A lysine, with its greasy stem and charged tip, stands among the leucines of a largely helical site on the target, UPF0122 protein DCR62_05325 from the Terrabacteria group.

Target sequence: MMNQNLEKKNHYNILYSYYQDLLTEKQKEVFENYYFEDYSLSEISLALKVSRNAIWDLLKKVERNLDNYENKLHLYQKNINLNKQLDLLKKYVNPEGLKIIEKIKEME

Starting binder, a 69-residue minibinder: PPFVLTAEEIRILRRRKGSRRFIRLLRRLLERLSDSDSPVVQAAIGLIRYYVNEIDAADDADDALRRAA

In silico complex, binder last:
């Protein structure tokens, strides 16, 4: 059973994988320190010489931006739908088609 | 909301997905399945073709903006 913090991290890590290039360099740096490296707000604050409150506000803005991008562009939802169709097609293709499906899924 | 992207967003998404190779593989898959008489396969082909066309439309818009700039 996943706890709420683990579910939140998974959600934003997925959206970050789709939308990170739409974020500023500072937004990416703070997000990665917090979500990838598990640094505390205090540790990020010291490293970047910015207050804890500013780090927290920036993280909330990044999270809101990621949710807004998905609400407008639906890249994650479209990927889910594509993978469902590819999985259905596995039952109907020859070995060459299976190789193509496998290569497509590797790129995701 | 309308599915209109800025030129910058289109360029970023294209680079992010490796969209040219990814779309080429999807097109190869569609070509191999186009003659199937299975209703399930034809429905899946339709959905994948729609997806491919949305990516191509975004790429065409980006190319037009680059030439205009």
């Amino acid at each position: 059973m996943m706890n709420q913090n683990l579910e939140k991290k998974n959600h934003y890590n997925i959206l970050y994988s789709y939308y990170q290039d739409l974020l500023t360099e500072k937004q990416k740096e703070v997000f990665e320190n917090y979500y990838f490296e598990d640094y505390s707000l205090s540790e990020i604050s010291l490293a970047l010489k910015v207050s804890r409150n500013a780090i927290w506000d920036l993280l909330k803005k990044v999270e809101r931006n990621l949710d807004n991008y998905e609400n407008k562009l639906h890249l994650y939802q479209k990927n889910i739908n594509l993978n469902k169709q590819l999985d259905l097609l596995k039952k109907y293709v020859n070995p060459e088609g299976l190789k193509i499906i496998e290569k497509i899924k590797e790129m995701e | 909301p309308p599915f209109v992207l800025t030129a910058e967003e289109i360029r970023i998404l294209r680079r992010r997905k490796g969209s040219r190779r990814f779309i080429r593989l999807l097109r190869r898959l569609l070509e191999r399945l186009s003659d199937s008489d299975s209703p399930v396969v034809q429905a899946a082909i339709g959905l994948i073709r729609y997806y491919v066309n949305e990516i191509d439309a975004a790429d065409d818009a980006d190319d037009a903006l680059r030439r205009a700039a």

That lysine is the target's K78. The binder's first helix begins near target D21, L22 and L75, its second lies along I100 to M107, and its third runs from Y92 back to K78. Every structure here is a prediction, and every binding outcome is inferred from those predictions, not measured. Each mutant is made from the incumbent, the best design so far, and compared with it. All substitutions are in the binder.

## Mutant 1

Q: How is binding affected by R16M and L33W?

A: Negatively, and by a lot, in the prediction. Binder R16 only grazes target Y18 and D21, whereas binder L33, on helix 2, rests against target L89 and V93. The mutant has no reliable placement on the target. Tryptophan may be too bulky for the leucine's spot, but the two substitutions cannot be separated.

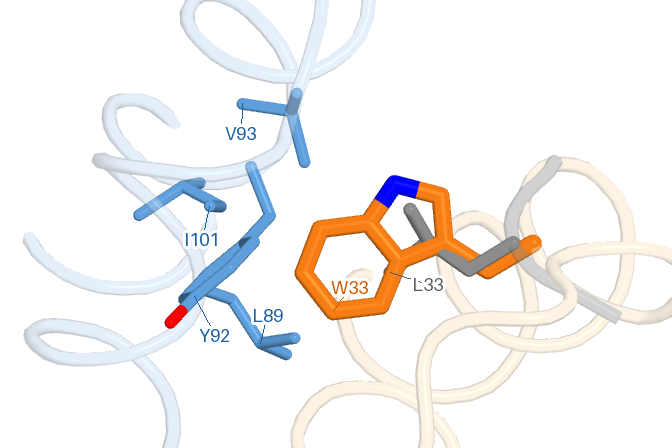
L33W overlaid on the incumbent's pose near target L89, Y92, V93 and I101, with the old side chain gray, the new one orange and target residues blue. Only one of the repeated predictions is pictured each time, with dashes for its possible hydrogen bonds; the text follows the consensus of the predictions, so the two can differ.

## Mutant 2

Q: True or false: with R28N and L33R, the binder no longer binds as well as the incumbent.

A: True; it is predicted to bind far less well. Binder R28 leans on target I100, and binder L33 on L89 and V93. The mutant finds no convincing pose. A charge among hydrophobic residues is a plausible cause, though asparagine may contribute. Both mutants lacking L33 are consistent with a need for a moderately sized nonpolar side chain there.

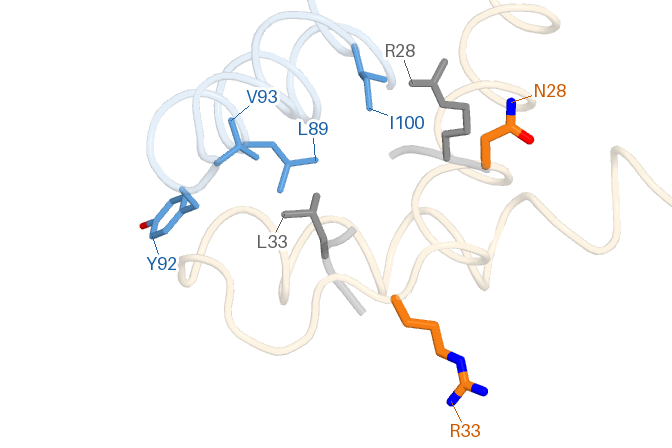
L33R and R28N overlaid on the incumbent's pose beside target L89, Y92, V93 and I100.

## Mutant 3

Q: Do R16I and L47V tend to improve or spoil binding?

A: They seem to do neither, as modelled. Isoleucine at binder 16 gives up the arginine's faint contacts. On helix 3, valine keeps the leucine's contact with target Q85 and adds N81. Elsewhere, binder F3 leaves target K78 and binder L33 leaves V93. These small shifts apparently balance, and the incumbent stays.

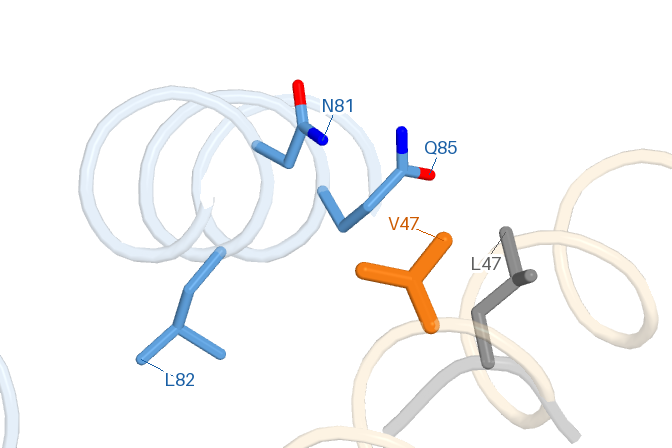
L47V beside target N81, L82 and Q85.

## Mutant 4

Q: Is the mutant with E9L and L25W a poorer binder than the incumbent?

A: Yes, a much poorer one by prediction. Binder E9, on helix 1, just brushes target L22, while binder L25, on helix 2, lies against target K103 and I104. No dependable pose emerges. The more closely packed position 25 is the likelier culprit, but this pair alone cannot establish that.

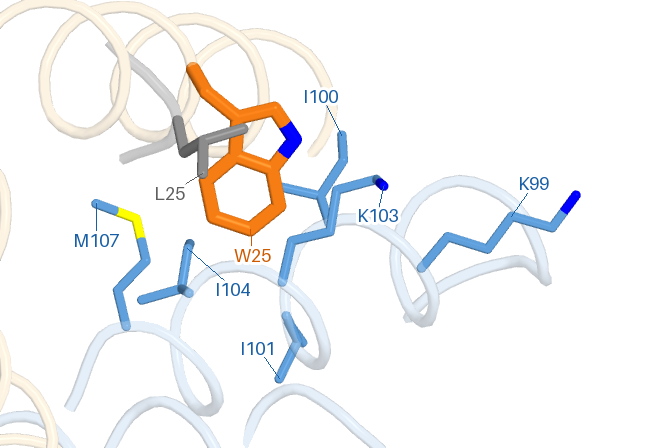
L25W overlaid on the incumbent's pose near target I100, K103, I104 and M107.

## Mutant 5

Q: Does I12V give the target a stronger partner than the incumbent?

A: No, an equivalent one is predicted. Binder I12, on helix 1, touches target D21 and L22; valine keeps L22 and exchanges D21 for Y19. Binder F3 slips off target K78. The missing methyl group appears to matter little, and the incumbent is retained.

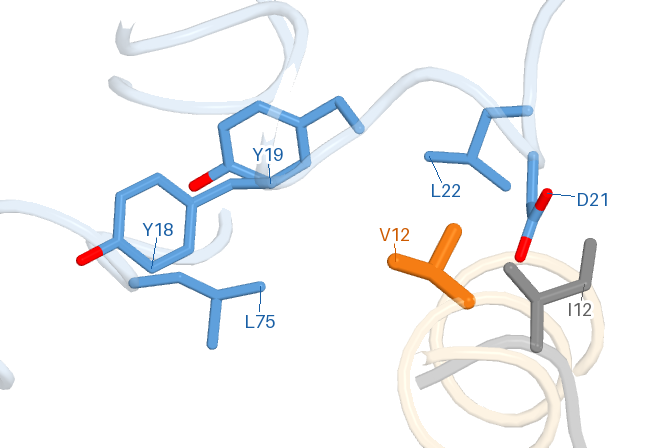
I12V among target Y18, Y19, D21, L22 and L75.

## Mutant 6

Q: How is binding affected by L25W alone?

A: Very negatively, according to the prediction. Where leucine sits against target K103 and I104, tryptophan leaves the binder without a credible pose. This substitution is therefore enough to account for mutant 4. The likely reason is that a broad, rigid ring cannot fit where the two helices meet.

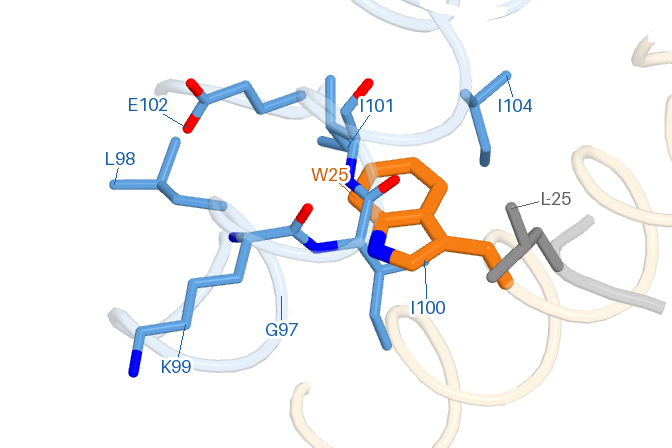
L25W overlaid on the incumbent's pose near target G97, I100, I101 and I104.

## Mutant 7

Q: True or false: with E9W and L25V, the binder no longer binds as well as the incumbent.

A: True; predicted binding is weaker. The incumbent's light touch on target L22 and its packing against K103 and I104 give way to an uncertain pose. Valine is shorter than leucine and less suited to helices, so position 25 may need leucine's particular shape. The tryptophan at binder 9 could also be responsible.

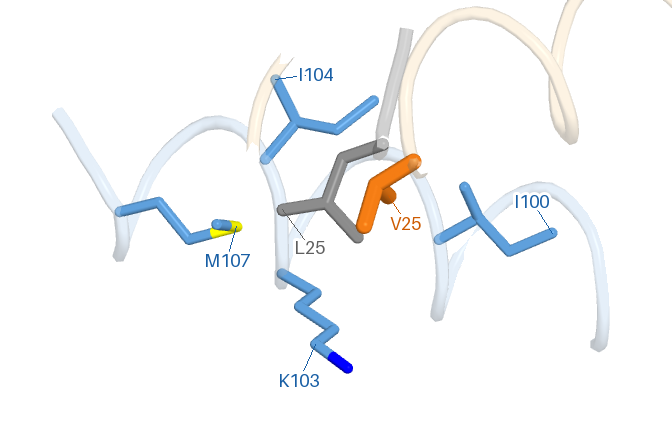
L25V near target I100, K103, I104 and M107.

## Mutant 8

Q: Does R28E tend to improve or spoil binding?

A: It tends to improve predicted binding. Glutamate lies against target I100, as arginine does. Far away, binder F3 trades target K78 for N68 and Y69, and binder L5 also reaches Y69. The local contact does not explain the gain. One possibility is that an acid eases repulsion between arginine-rich helix 2 and the target lysines near I100. R28E is carried forward in the new incumbent.

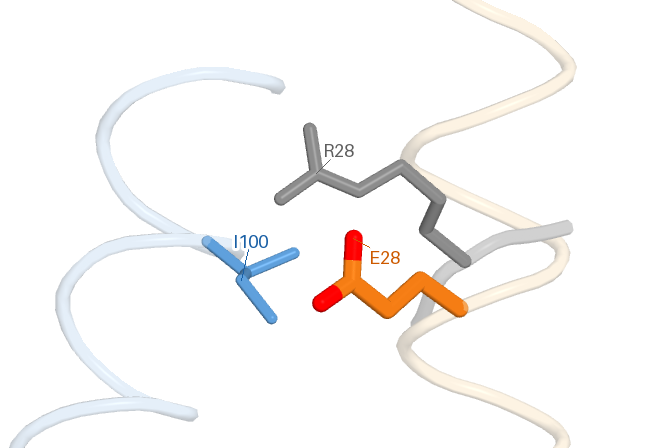
R28E beside target I100.

## Mutant 9

Q: Is the mutant with F22L and I48W a poorer binder than the incumbent?

A: Yes, it is computed to be poorer. Binder F22, on helix 2, spans target L82, I104 and M107, but leucine reaches only the last two. On helix 3, tryptophan keeps the isoleucine's contact with target Q85 and adds L82, while binder I45 loses target L89. Either the lost ring at 22 or crowding at 48 could be the cause.

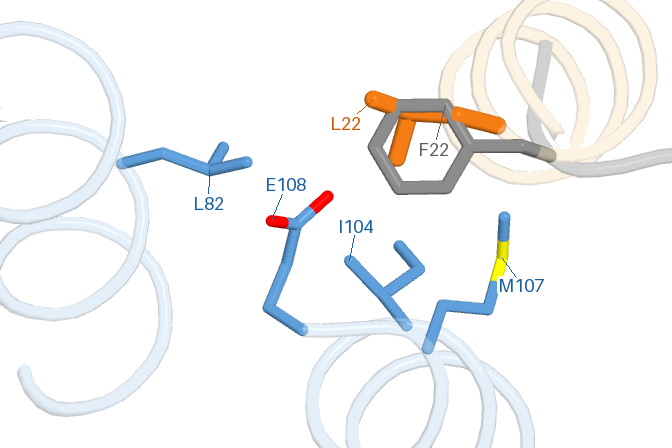
F22L near target L82, I104, M107 and E108.

## Mutant 10

Q: Do L13E and E28K give the target a stronger partner than the incumbent?

A: No, a weaker one is predicted. In the incumbent, binder L13 nestles among target Y19, L22 and L73; glutamate there touches only L75. Lysine at binder 28 hardly meets target I100, and binder L25 loses I100 too. A new salt bridge from binder E9 to target K72 does not compensate. An acid in a greasy patch and the return of positive charge at 28 are both plausible costs.

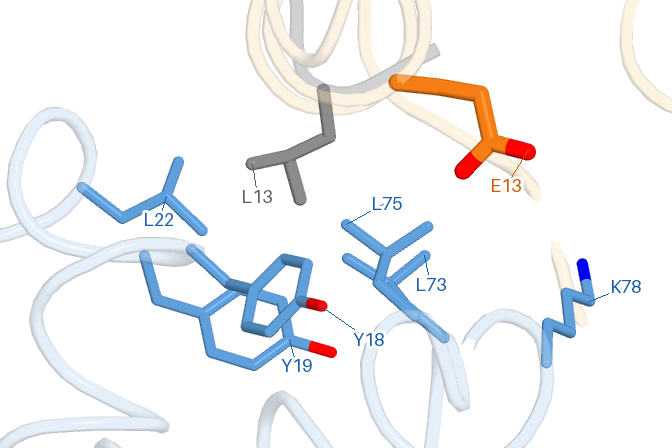
L13E among target Y19, L22, L73 and L75.

## Mutant 11

Q: How is binding affected by L47Y and E54Y?

A: Positively, in the prediction. Binder L47 touches only target Q85, whereas tyrosine covers N81, L82 and Q85 and hydrogen-bonds to the backbone of K78. Further along helix 3, Y54 replaces a salt bridge to target K78 with packing against it, as suits an aromatic ring beside a lysine. Binder E9 and R15 gain salt bridges to target K72 and D21, respectively, while binder F3 and L5 leave Y69. The richer contacts at 47 look important, but credit belongs to the pair. Both substitutions enter the incumbent.

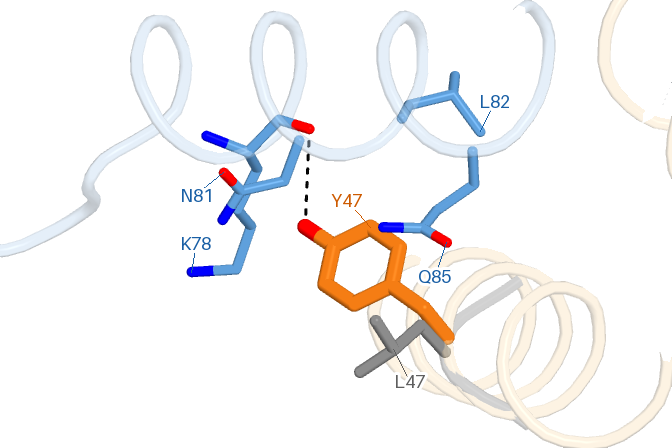
L47Y beside target K78, N81, L82 and Q85.

## Mutant 12

Q: True or false: with I12V and K17M, the binder no longer binds as well as the incumbent.

A: False; it is now expected to bind better. Valine at binder 12 keeps target L22 and drops D21. Binder K17 has no consistent partner, but methionine settles against target L75 and K78, and binder R16 gains a salt bridge to target D21. Since I12V alone changes little in mutant 5, K17M is the likelier source, although that comparison uses an earlier incumbent. A flexible, uncharged side chain should suit a leucine and a lysine stem. Both substitutions are kept.

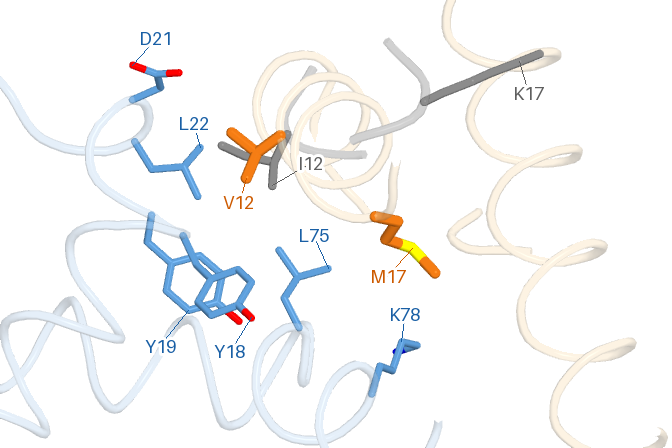
I12V and K17M near target D21, L22, L75 and K78.

## Mutant 13

Q: Do R15P and Y47F tend to improve or spoil binding?

A: They tend to spoil it, as modelled. Proline removes binder R15's salt bridge to target D21 and may distort helix 1, where binder E9 loses packing against target K72 and L73. Phenylalanine still covers target N81, L82 and Q85 and touches K78, but lacks the hydroxyl for the backbone hydrogen bond. Each substitution removes a polar link, so neither can be singled out.

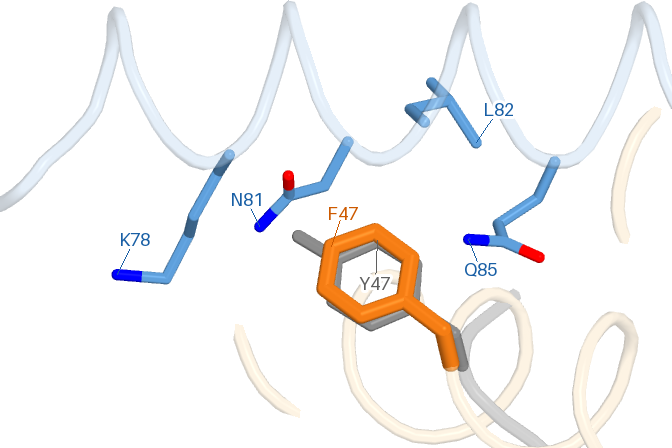
Y47F beside target K78, N81, L82 and Q85.

## Mutant 14

Q: Is the Y51W mutant a poorer binder than the incumbent?

A: Yes, far poorer by prediction. Binder Y51, on helix 3, rests on target K78 and L82. Tryptophan keeps both and adds N79, yet binder L5 loses target L73, binder L26 loses L82, and binder Y50 loses K78. The larger ring may wedge the surfaces apart, so that a local gain costs packing elsewhere.

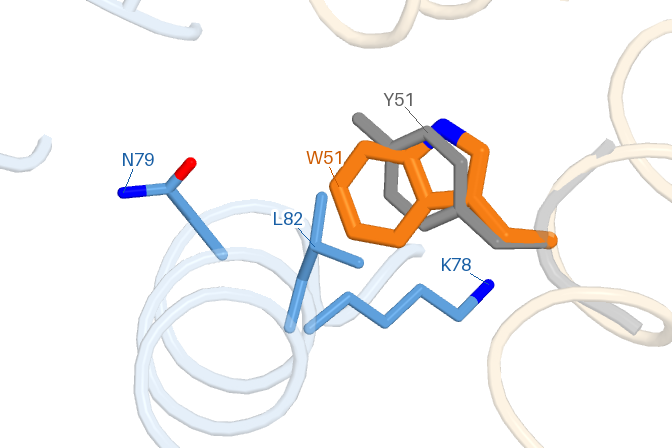
Y51W near target K78, N79 and L82.

## Mutant 15

Q: Does F22Y give the target a stronger partner than the incumbent?

A: No, a computed equivalent. Tyrosine preserves the phenylalanine's contacts with target L82, I104 and M107 and adds a hydrogen bond to E108. Binder R16 also bonds to the backbone of target Y18. The bond to E108 may simply replace bonds to water, leaving the ring to do the work. The incumbent keeps F22.

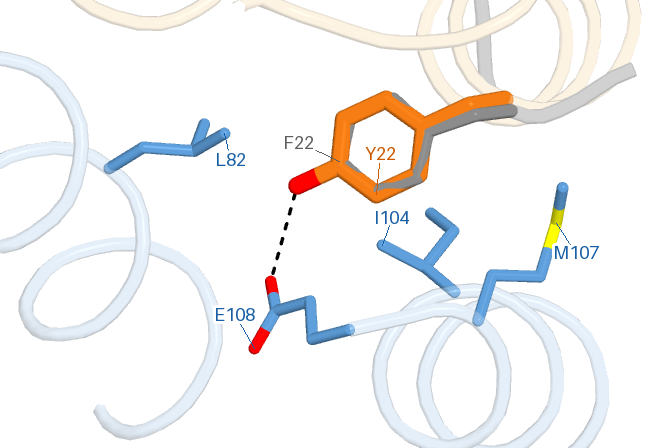
F22Y among target L82, I104, M107 and E108.

## Mutant 16

Q: How is binding affected by R21E and Y54E?

A: It isn't, really, in the prediction. Glutamate at binder 21 lies against target M107 just as arginine does, and glutamate at 54 exchanges packing on target K78 for a salt bridge. Binder R16 loses its bond to the backbone of target S17, and binder R24 comes near the like-charged target K103. Both substituted positions seem tolerant, unless their effects cancel. The incumbent stays.

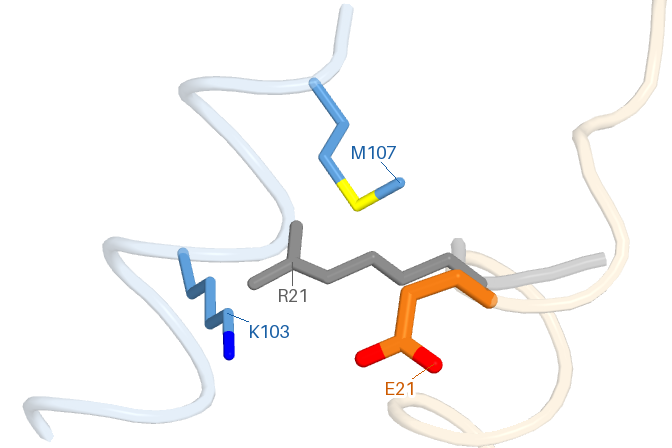
R21E near target K103 and M107.

## What the target wants

The best design is mutant 12, which carries I12V, K17M, R28E, L47Y and E54Y. It has a confidently modelled interface and is predicted to bind far better than the start.

Final sequence: PPFVLTAEEIRVLRRRMGSRRFIRLLRELLERLSDSDSPVVQAAIGYIRYYVNYIDAADDADDALRRAA

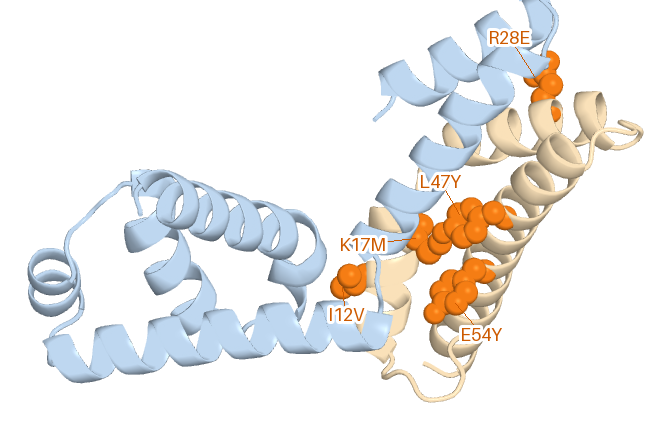
The final complex, with the target pale blue, the binder pale orange and side chains that differ from the start as orange spheres.

The predictions favor closely fitted hydrophobic packing from binder helix 2: phenylalanine or tyrosine at 22 against target L82, I104 and M107, leucine at 25 against I100, K103 and I104, and leucine at 33 against L89 and V93. At binder 28, glutamate is preferred to arginine.

Around target K78, they favor tyrosine at binder 47 for its packing and backbone hydrogen bond, tyrosine at 51 and probably methionine at 17, while 54 appears to accept tyrosine or glutamate. Helix 1 fares best with leucine at 13 against target L73 and L75, valine or isoleucine at 12, and salt bridges from binder E9 to target K72 and from binder R15 and R16 to target D21.

The clearest thing to avoid is tryptophan at binder 25 or 51. With less certainty, because they appear only in pairs, the predictions also disfavor charge at 13 or 33, tryptophan at 33 or 48, smaller side chains at 22 or 25, and proline at 15.